# A nanobody against a Bacteroidales AraC family protein

The target is an AraC family helix-turn-helix regulatory protein from Bacteroidales.

Target sequence: MSSTAYSSTNSTVESNEPVSKVYTYLFNHYKEKITLREIADYVKQNPSALCRYFRQRTDKSIFQCLAEIRVEHACKLLSYSNLSVSQIAYESGYGNVPYFIKQFESVTQHTPKEYRNQIENIK

Starting nanobody, numbered sequentially along the chain: QVQLVETGGGSVQAGDSLTLSCAASERISNLFILGWYRQVPGKEREPVAALFVFGGIPNYADSVEGRFTISRDNAKNTMYLRMSSLKPEDTAVYYCAAKSKSNRRGEFDYWGQGTQVTVSS

Modelled complex:
């Protein structure tokens, strides 16, 4: 799925690979609300087929990968900024702080507060 | 139970580089934090560097920032501390350490036996 005006064959591996395209979309849009339809339109695949293909190749759902991308960004903000947990939730694509904390804990096994406390212990 | 074994210590001159290795008995990708500590005789053990496994985020003590680099190789199940621009003040026993995801307390769960680094002026 490349445009005819620009061939991605010279830009390297993965330019037409559906999993790679899903990740490209997620990395560019994780701070925003994302729907499966939007991802499927970008990849130019049927939504149900894309979900099955993605899980087969990665052993994860697309939205599990989105959560990991968002939480990874949150970890960087916890480590390298003084932003509040609420501000970090917003900056990571979450509009609901309690939901962010649950997602963060699901991915990292720790709350954002516990995570930040570990950094202080190292310094 | 994770067992950690340090290698790569030794004697070097000020300004030299040295890389420490720490092999783990279990998958380091399943841990929360990987770390290096050091201890000078008569002083408390102090943190040197830590790597948050998720995201690969390093943190360093101020005294080594810019000179030391913590890293890992999941395939070899090994973490590393690359030490450059070494100073006599870096002379210590270096310990690798790890903290499991289930440990929500401040202290690390697993410790190596230590490897001596001596930096001569």
């Amino acid at each position: 799925m490349s445009s005819t005006a620009y061939s991605s064959t010279n830009s390297t591996v993965e330019s037409n690979e559906p999993v790679s395209k899903v990740y490209t979309y997620l990395f560019n849009h994780y701070k925003e609300k994302i729907t499966l339809r939007e991802i499927a339109d970008y990849v130019k695949q049927n939504p149900s087929a894309l979900c099955r293909y993605f899980r087969q190749r990665t052993d994860k759902s697309i939205f599990q990968c989105l959560a990991e991308i968002r939480v990874e960004h949150a970890c960087k903000l916890l480590s390298y900024s003084n932003l509040s947990v609420s501000q970090i939730a917003y900056e990571s694509g979450y509009g609901n702080v309690p939901y962010f904390i649950k997602q963060f804990e699901s991915v990292t096994q720790h709350t954002p507060k516990e995570y930040r406390n570990q950094i202080e212990n190292i310094k | 139970q994770v067992q950690l074994v340090e290698t790569g210590g030794g004697s070097v001159q000020a300004g030299d580089s040295l890389t420490l290795s720490c092999a783990a008995s279990e998958r380091i990708s399943n841990l929360f934090i990987l770390g290096w500590y050091r201890q000078v005789p008569g002083k408390e053990r102090e943190p040197v560097a830590a790597l948050f496994v998720f995201g690969g985020i390093p943190n360093y003590a101020d005294s080594v920032e810019g000179r030391f680099t913590i890293s890992r190789d999941n395939a070899k199940n090994t973490m590393y501390l690359r030490m450059s621009s070494l100073k006599p003040e870096d002379t210590a026993v270096y310990y690798c350490a790890a903290k499991s995801k289930s440990n929500r307390r401040g202290e690390f769960d697993y410790w190596g036996q230590g490897t001596q680094v001596t930096v001569s002026s």

All structures and outcomes here are computed, and every statement about binding rests on a predicted rating of the interface, with nothing measured.

## The CDR3 loop

The starting nanobody is the reference for the first mutant, R104W. Its Arg104, in CDR3, forms salt bridges with the target's Glu105 and Glu114, hydrogen-bonds to the backbone of Gln109 and lies against His110. The replacement is predicted to weaken binding sharply. The mutant cannot be placed on the target with confidence, probably because tryptophan has no positive charge to offer the glutamates. The reference stands.

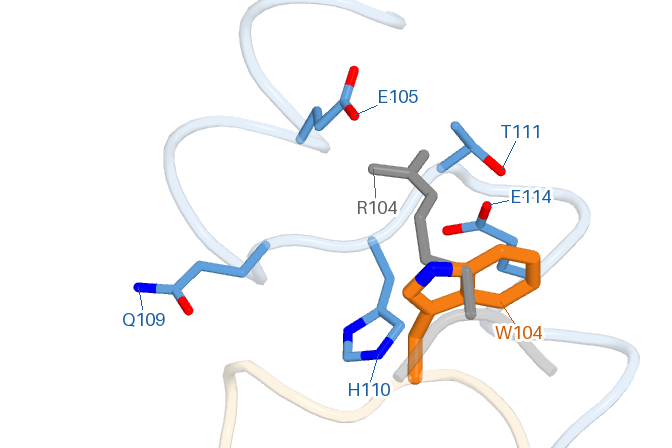
R104W beside target Glu105, Gln109, His110 and Glu114, with the old side chain in gray, the new one in orange and target residues in blue. These views use one predicted model apiece and draw its polar contacts as dashes; some don't hold up in repeat predictions, and the text doesn't count them.

R105S changes the next CDR3 residue, an arginine that only grazes target Gln118. Predicted binding is improved, and this mutant becomes the reference. Ser105 is just as peripheral, so the contacts do not explain the gain. Shedding a long, charged side chain with no partner may suit the loop.

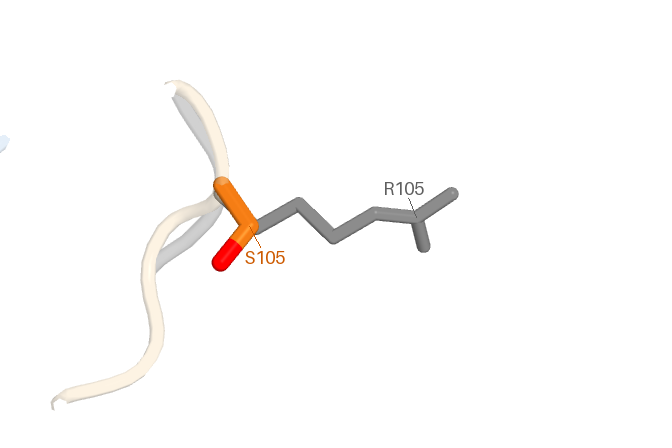
R105S, with no target residue near enough to be drawn.

K99S/K101L replaces both CDR3 lysines. Lys99 hydrogen-bonds to and rests against target Gln118, while Lys101 leans on target Gln109. The result is a large predicted loss, and the lysines stay. No reliable complex emerges. Serine is probably too short to reach Gln118, but the effects of the two replacements cannot be separated.

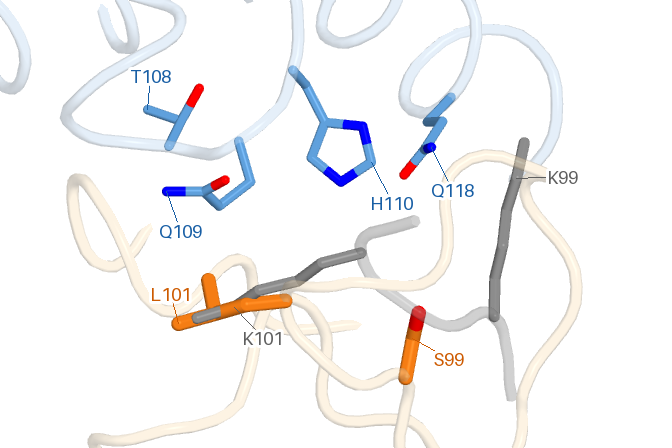
K99S/K101L with target Thr108, Gln109, His110 and Gln118.

## The aromatic residues of CDR2

F52Y adds a hydroxyl to a CDR2 ring that nestles among the target's Tyr115, Gln118 and Ile119. This mutant is far inferior by the score and is dropped. Its position on the target is uncertain, leaving no contacts to interpret. One possibility is that the ring fits too snugly to accept an extra polar atom.

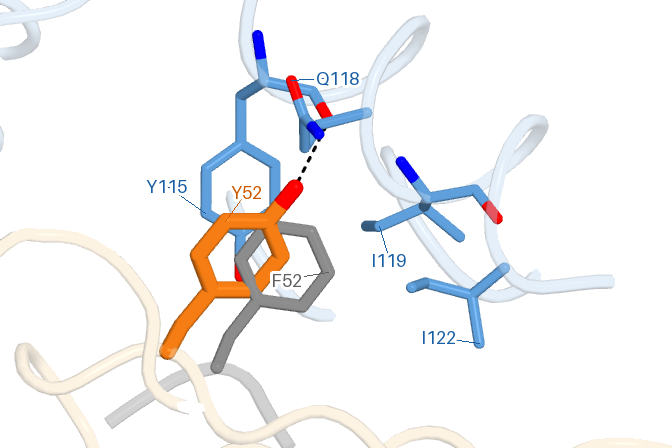
F52Y with target Tyr115, Gln118, Ile119 and Ile122.

F54L/K99Y alters CDR2 and CDR3 together. Phe54 covers the target's Glu68, Val71, Glu72, Cys75 and Val107, and Lys99 hydrogen-bonds to target Gln118. Predicted binding is greatly reduced, so neither replacement is kept. Leu54 reaches only Val71, and Tyr99 touches Gln118 without the hydrogen bond. The binder's Gly106 gains a backbone hydrogen bond to Gln118, but its Pro58 loses one to target Tyr80 and its Arg104 loses the salt bridges. Either the smaller hydrophobic footprint or the missing lysine could be responsible.

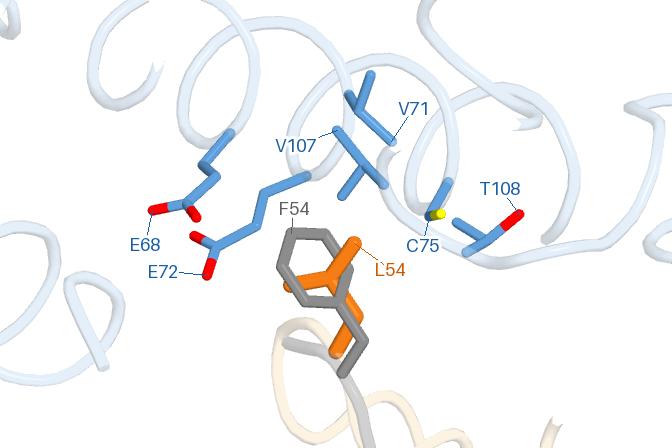
F54L with target Glu68, Val71, Glu72, Cys75, Val107 and Thr108.

## The edges of CDR3, and CDR1

N103Y replaces a CDR3 asparagine whose backbone hydrogen-bonds to target His110. A large predicted loss follows, and Asn103 is retained. Tyr103 hardly meets His110. The binder also loses the hydrogen bond from Lys99 to target Gln118 and the contact of Asn59 with target Ile122, which suggests that the bulky ring disturbs the loop and the way the nanobody sits.

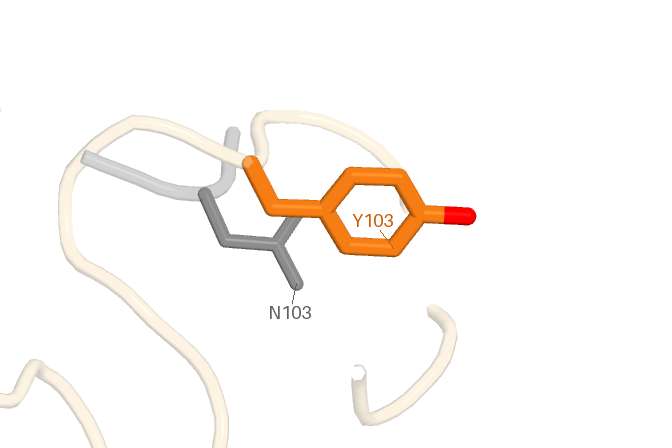
N103Y, with no target residue close enough to show.

F108L shrinks the binder's Phe108, a CDR3 residue that only brushes target Gln118. It is predicted to weaken binding considerably and is not adopted. Leu108 has no consistent contact with the target, Lys99 loses its hydrogen bond to Gln118, and Phe54 leaves target Cys75. The phenylalanine may serve mainly to brace CDR3.

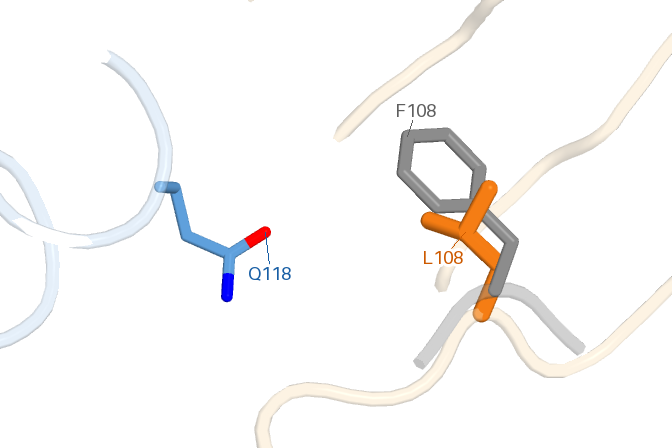
F108L beside target Gln118.

F32Y adds a hydroxyl in CDR1, where Phe32 lies against the target's His110 and Tyr115. The mutant is superior by the score and takes over as the reference, now carrying F32Y/R105S. Tyr32 keeps the same partners, while the backbone hydrogen bond to His110 passes from the binder's Asn103 to its Lys101. The hydroxyl shows no bond of its own, so the benefit may come from a small adjustment of neighboring CDR3.

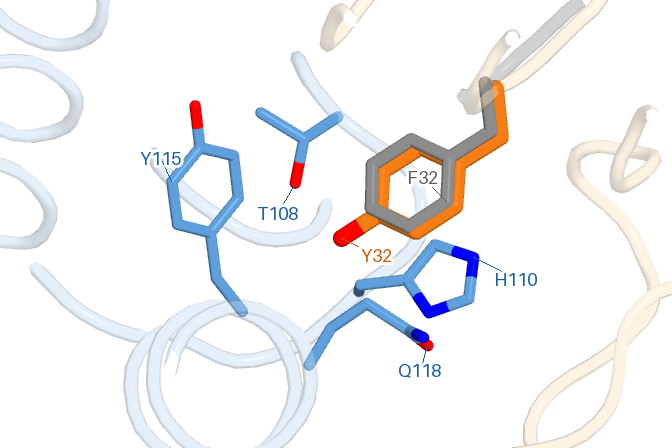
F32Y with target Thr108, His110, Tyr115 and Gln118.

I33S/R104E pairs a CDR1 replacement with a charge reversal in CDR3. Ile33 rests on target Gln118, and Arg104 bridges to target Glu105 and Glu114 while touching His110. Predicted binding falls steeply, leaving the reference as it is. No trustworthy binding position is found. Glu104 would be expected to repel the target's glutamates, though the loss of the isoleucine may also contribute.

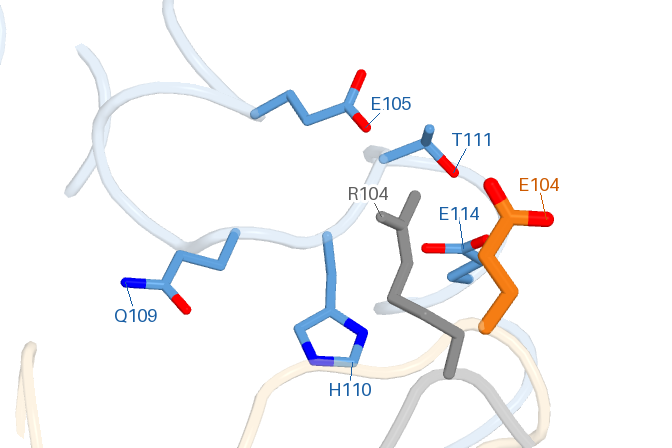
R104E, with the mutant laid onto the earlier design's pose, beside target Glu105, Gln109, His110 and Glu114.

## The flanks of CDR2 and the body of CDR3

A50Y puts a large ring in CDR2, where Ala50 touches target Ile122. The mutant is much inferior by the score and is set aside. Tyr50 still meets Ile122, but the surrounding contacts shift. The binder's Pro47, Ile33 and Phe54 lose target Ile122, Gln118 and Glu68 respectively, while its Phe52, Tyr32 and Phe54 pick up Ile122, Gln118 and Thr108. Tyrosine seems to take up more room than this spot allows.

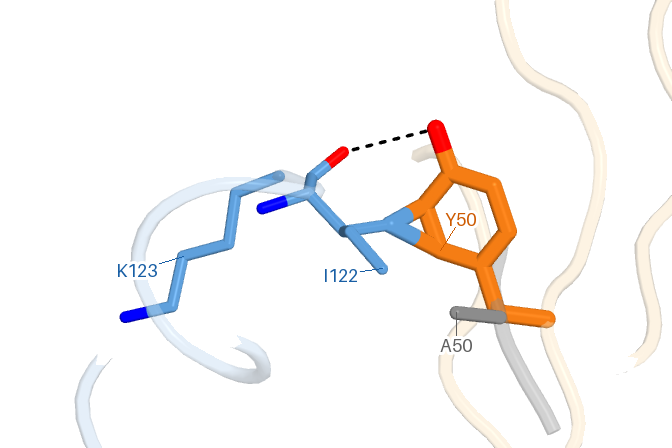
A50Y with target Ile122 and Lys123.

F108V returns to the binder's Phe108, at the fringe of target Gln118. The replacement brings a large predicted loss, and the phenylalanine stays. Val108 makes no lasting target contact, and nothing else changes notably, so the contacts say little. As with leucine, a smaller side chain may support the loop less well.

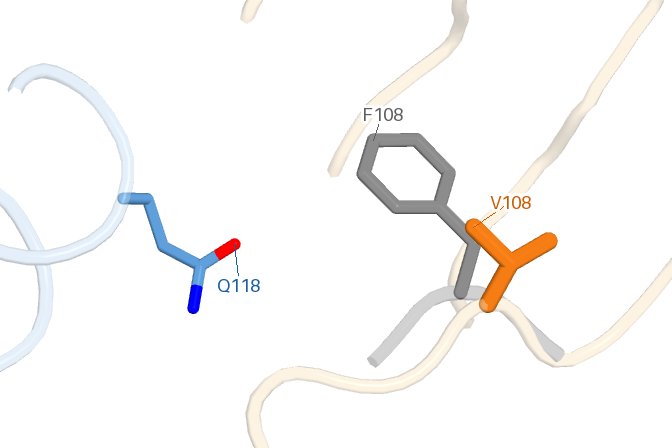
F108V beside target Gln118.

I57T makes a CDR2 side chain smaller and more polar. Ile57 lies across the target's Cys75, Lys76 and Tyr80. This is predicted to weaken binding markedly, so the reference is unchanged. Thr57 touches Ser79 and Tyr80 but no longer Cys75 or Lys76, and the binder's Phe54 picks up target Thr108. Isoleucine probably does better at covering the cysteine and the hydrocarbon stem of the lysine.

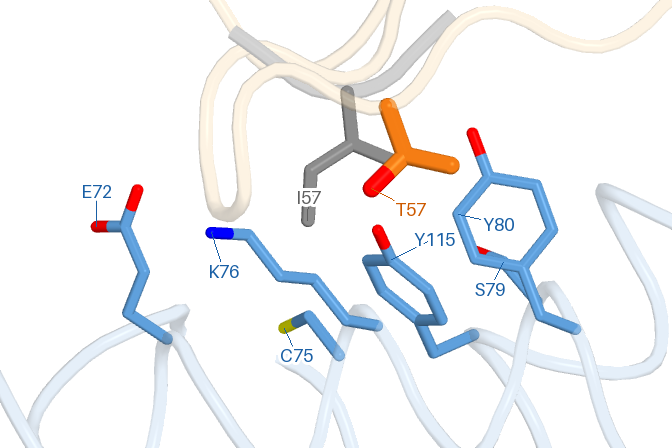
I57T with target Cys75, Lys76, Ser79 and Tyr80.

K101P introduces proline into CDR3, where Lys101 leans on target Gln109 and makes a backbone hydrogen bond to His110. Predicted binding is essentially unchanged, and the reference keeps its lysine. Pro101 holds the Gln109 contact without the hydrogen bond. Neither that bond nor the positive charge appears essential, although proline's rigidity may offset their loss.

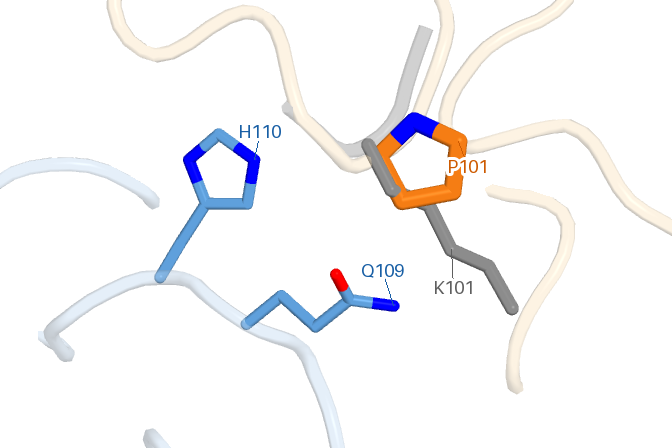
K101P with target Gln109 and His110.

F52Y comes up again, this time on the reference containing Tyr32. The binder's Phe52 still sits among target Tyr115, Gln118 and Ile119. Once more predicted binding is greatly reduced, and the mutant is discarded. Here the contacts can be read: Tyr52 keeps those partners and hydrogen-bonds to the Gln118 backbone, and Tyr32 also touches and hydrogen-bonds to Gln118. The binder's Phe54, however, moves off target Glu68, Val71 and Glu72 toward Thr108. Accommodating the hydroxyl apparently displaces CDR2, at a cost the new bonds do not repay.

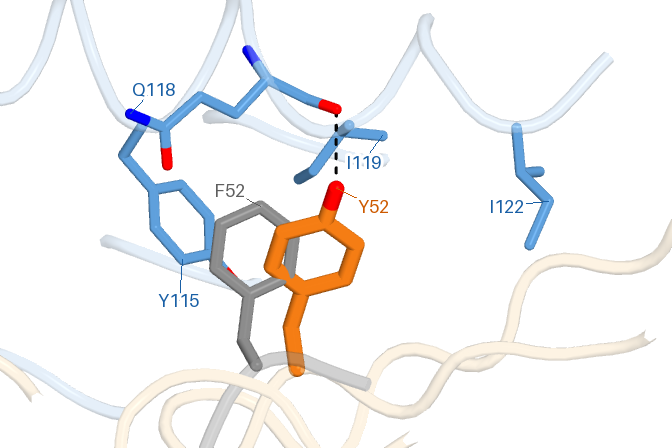
F52Y on the Tyr32 background, with target Tyr115, Gln118, Ile119 and Ile122.

N103H places a different ring at the binder's Asn103, which in this reference only skims target His110. The outcome is a large predicted loss, and the asparagine remains. His103 is equally marginal, but the hydrogen bonds from Lys99 to target Gln118 and from the Lys101 backbone to His110 disappear. Together with N103Y, this suggests that a ring here upsets the shape of CDR3.

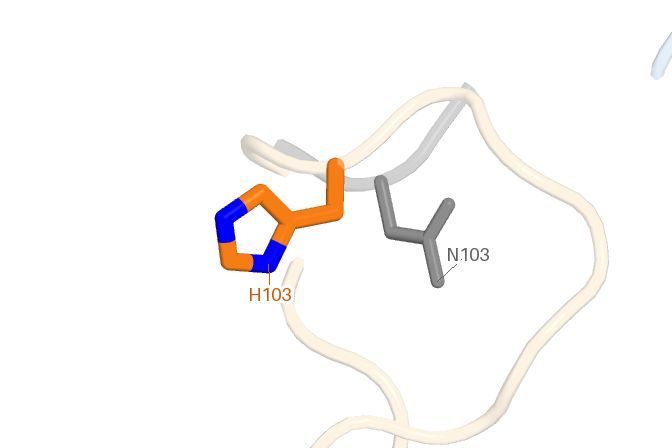
N103H, with no target residue within drawing range.

## Positions across the three CDRs

Y32T removes the CDR1 ring that rests on the target's His110 and Tyr115. Predicted binding is reduced, and Tyr32 is kept. Thr32 touches Gln109 and His110 but does not reach Tyr115. The binder's Lys101 loses its backbone hydrogen bond to His110, and its Arg104 shifts from His110 to lie against target Glu105 and Gln109. An aromatic ring seems necessary to span the histidine and the tyrosine.

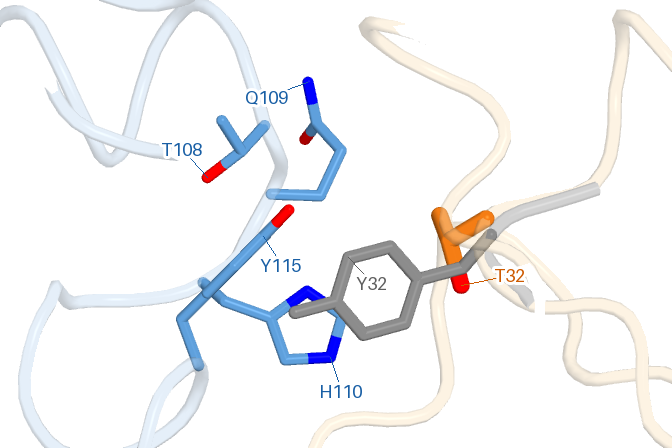
Y32T with target Thr108, Gln109, His110 and Tyr115.

S105A takes the hydroxyl off the binder's Ser105, which has only a glancing contact with target Gln118. The mutant is about level by the score, so serine stays in the reference. Ala105 is similarly remote from the target. The earlier predicted gain at this position therefore probably owes more to removing arginine than to anything specific to serine.

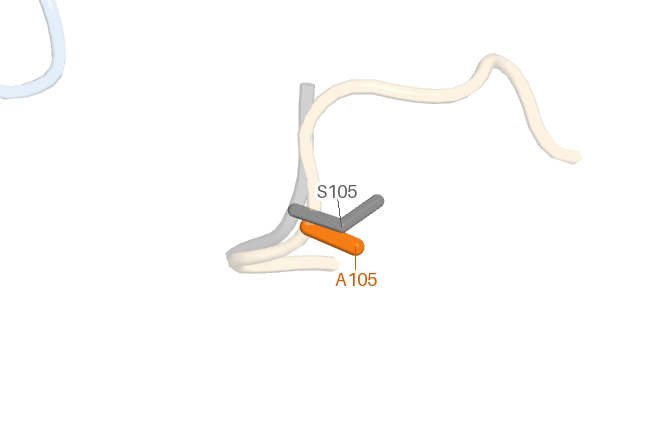
S105A, with no target residue near enough to appear.

A50I/G55P changes two small CDR2 residues. Ala50 touches target Ile122, and Gly55 scarcely reaches target Glu72. The pair is predicted to strengthen binding and becomes the reference. Ile50 contacts both Gln118 and Ile122, and Pro55 settles against Glu72 and Cys75. The binder's Phe54 trades Cys75 for target Thr108, its Asn59 leaves Ile122, and framework Asp62 gains a salt bridge with target Lys123. Isoleucine may fill space without tyrosine's crowding, and proline may stiffen the loop while adding nonpolar surface. Neither is tested alone, so the gain belongs to the pair.

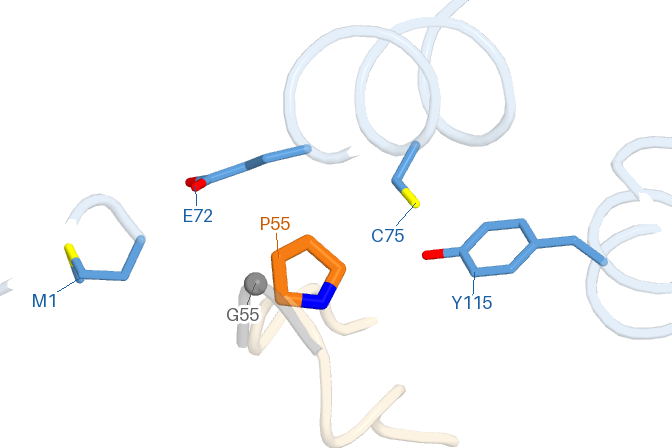
G55P with target Glu72, Cys75 and Tyr115.

## The complete interface

The best design overall is F32Y/A50I/G55P/R105S. Its modelled interface is confident, and its predicted binding is far better than that of the starting nanobody.

Final sequence: QVQLVETGGGSVQAGDSLTLSCAASERISNLYILGWYRQVPGKEREPVAILFVFPGIPNYADSVEGRFTISRDNAKNTMYLRMSSLKPEDTAVYYCAAKSKSNRSGEFDYWGQGTQVTVSS

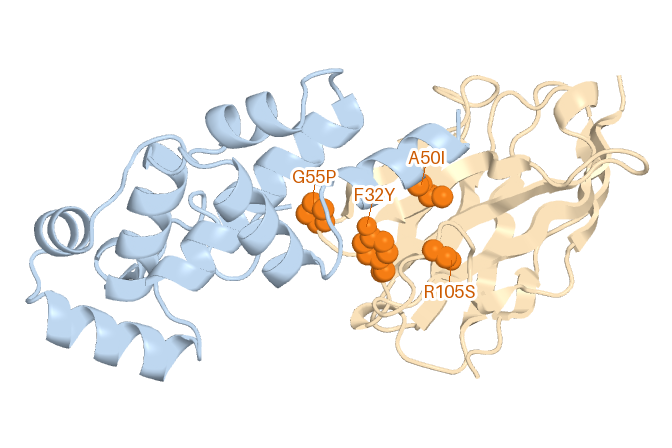
The whole final complex, with the target in pale blue, the binder in pale orange and the side chains that differ from the start as orange spheres.

## What the target wants from a binder

The predictions favor a hydrophobic CDR2 laid across the target's helices. The binder's Phe52 fits against target Tyr115, Gln118 and Ile119, and its Ile57 covers Cys75 and Lys76. Its Phe54 spreads over Val71, Glu72, Val107 and Thr108, although the case for that ring rests on its contacts and a double mutant. Ile50 and Pro55, favored as a pair, extend the nonpolar surface, with Pro47 on target Ile122 and Asp62 pairing with target Lys123 at the edge.

Around the target's His110, the predictions favor an aromatic residue at binder position 32, preferably tyrosine, and a positively charged Arg104 facing Glu105 and Glu114. Target Gln118 is met by the binder's Ile33 and by a hydrogen bond from Lys99, which several poorer mutants lose. Binder position 105 does well with serine or alanine, and position 101 accepts lysine or proline.

The replacements to avoid, by these predictions, are tyrosine at binder positions 50 and 52, threonine at 32 and 57, loss of the positive charge at 104, rings at 103 and smaller side chains at 108. Asn103 and Phe108 hardly touch the target, yet appear to matter for holding CDR3 in shape.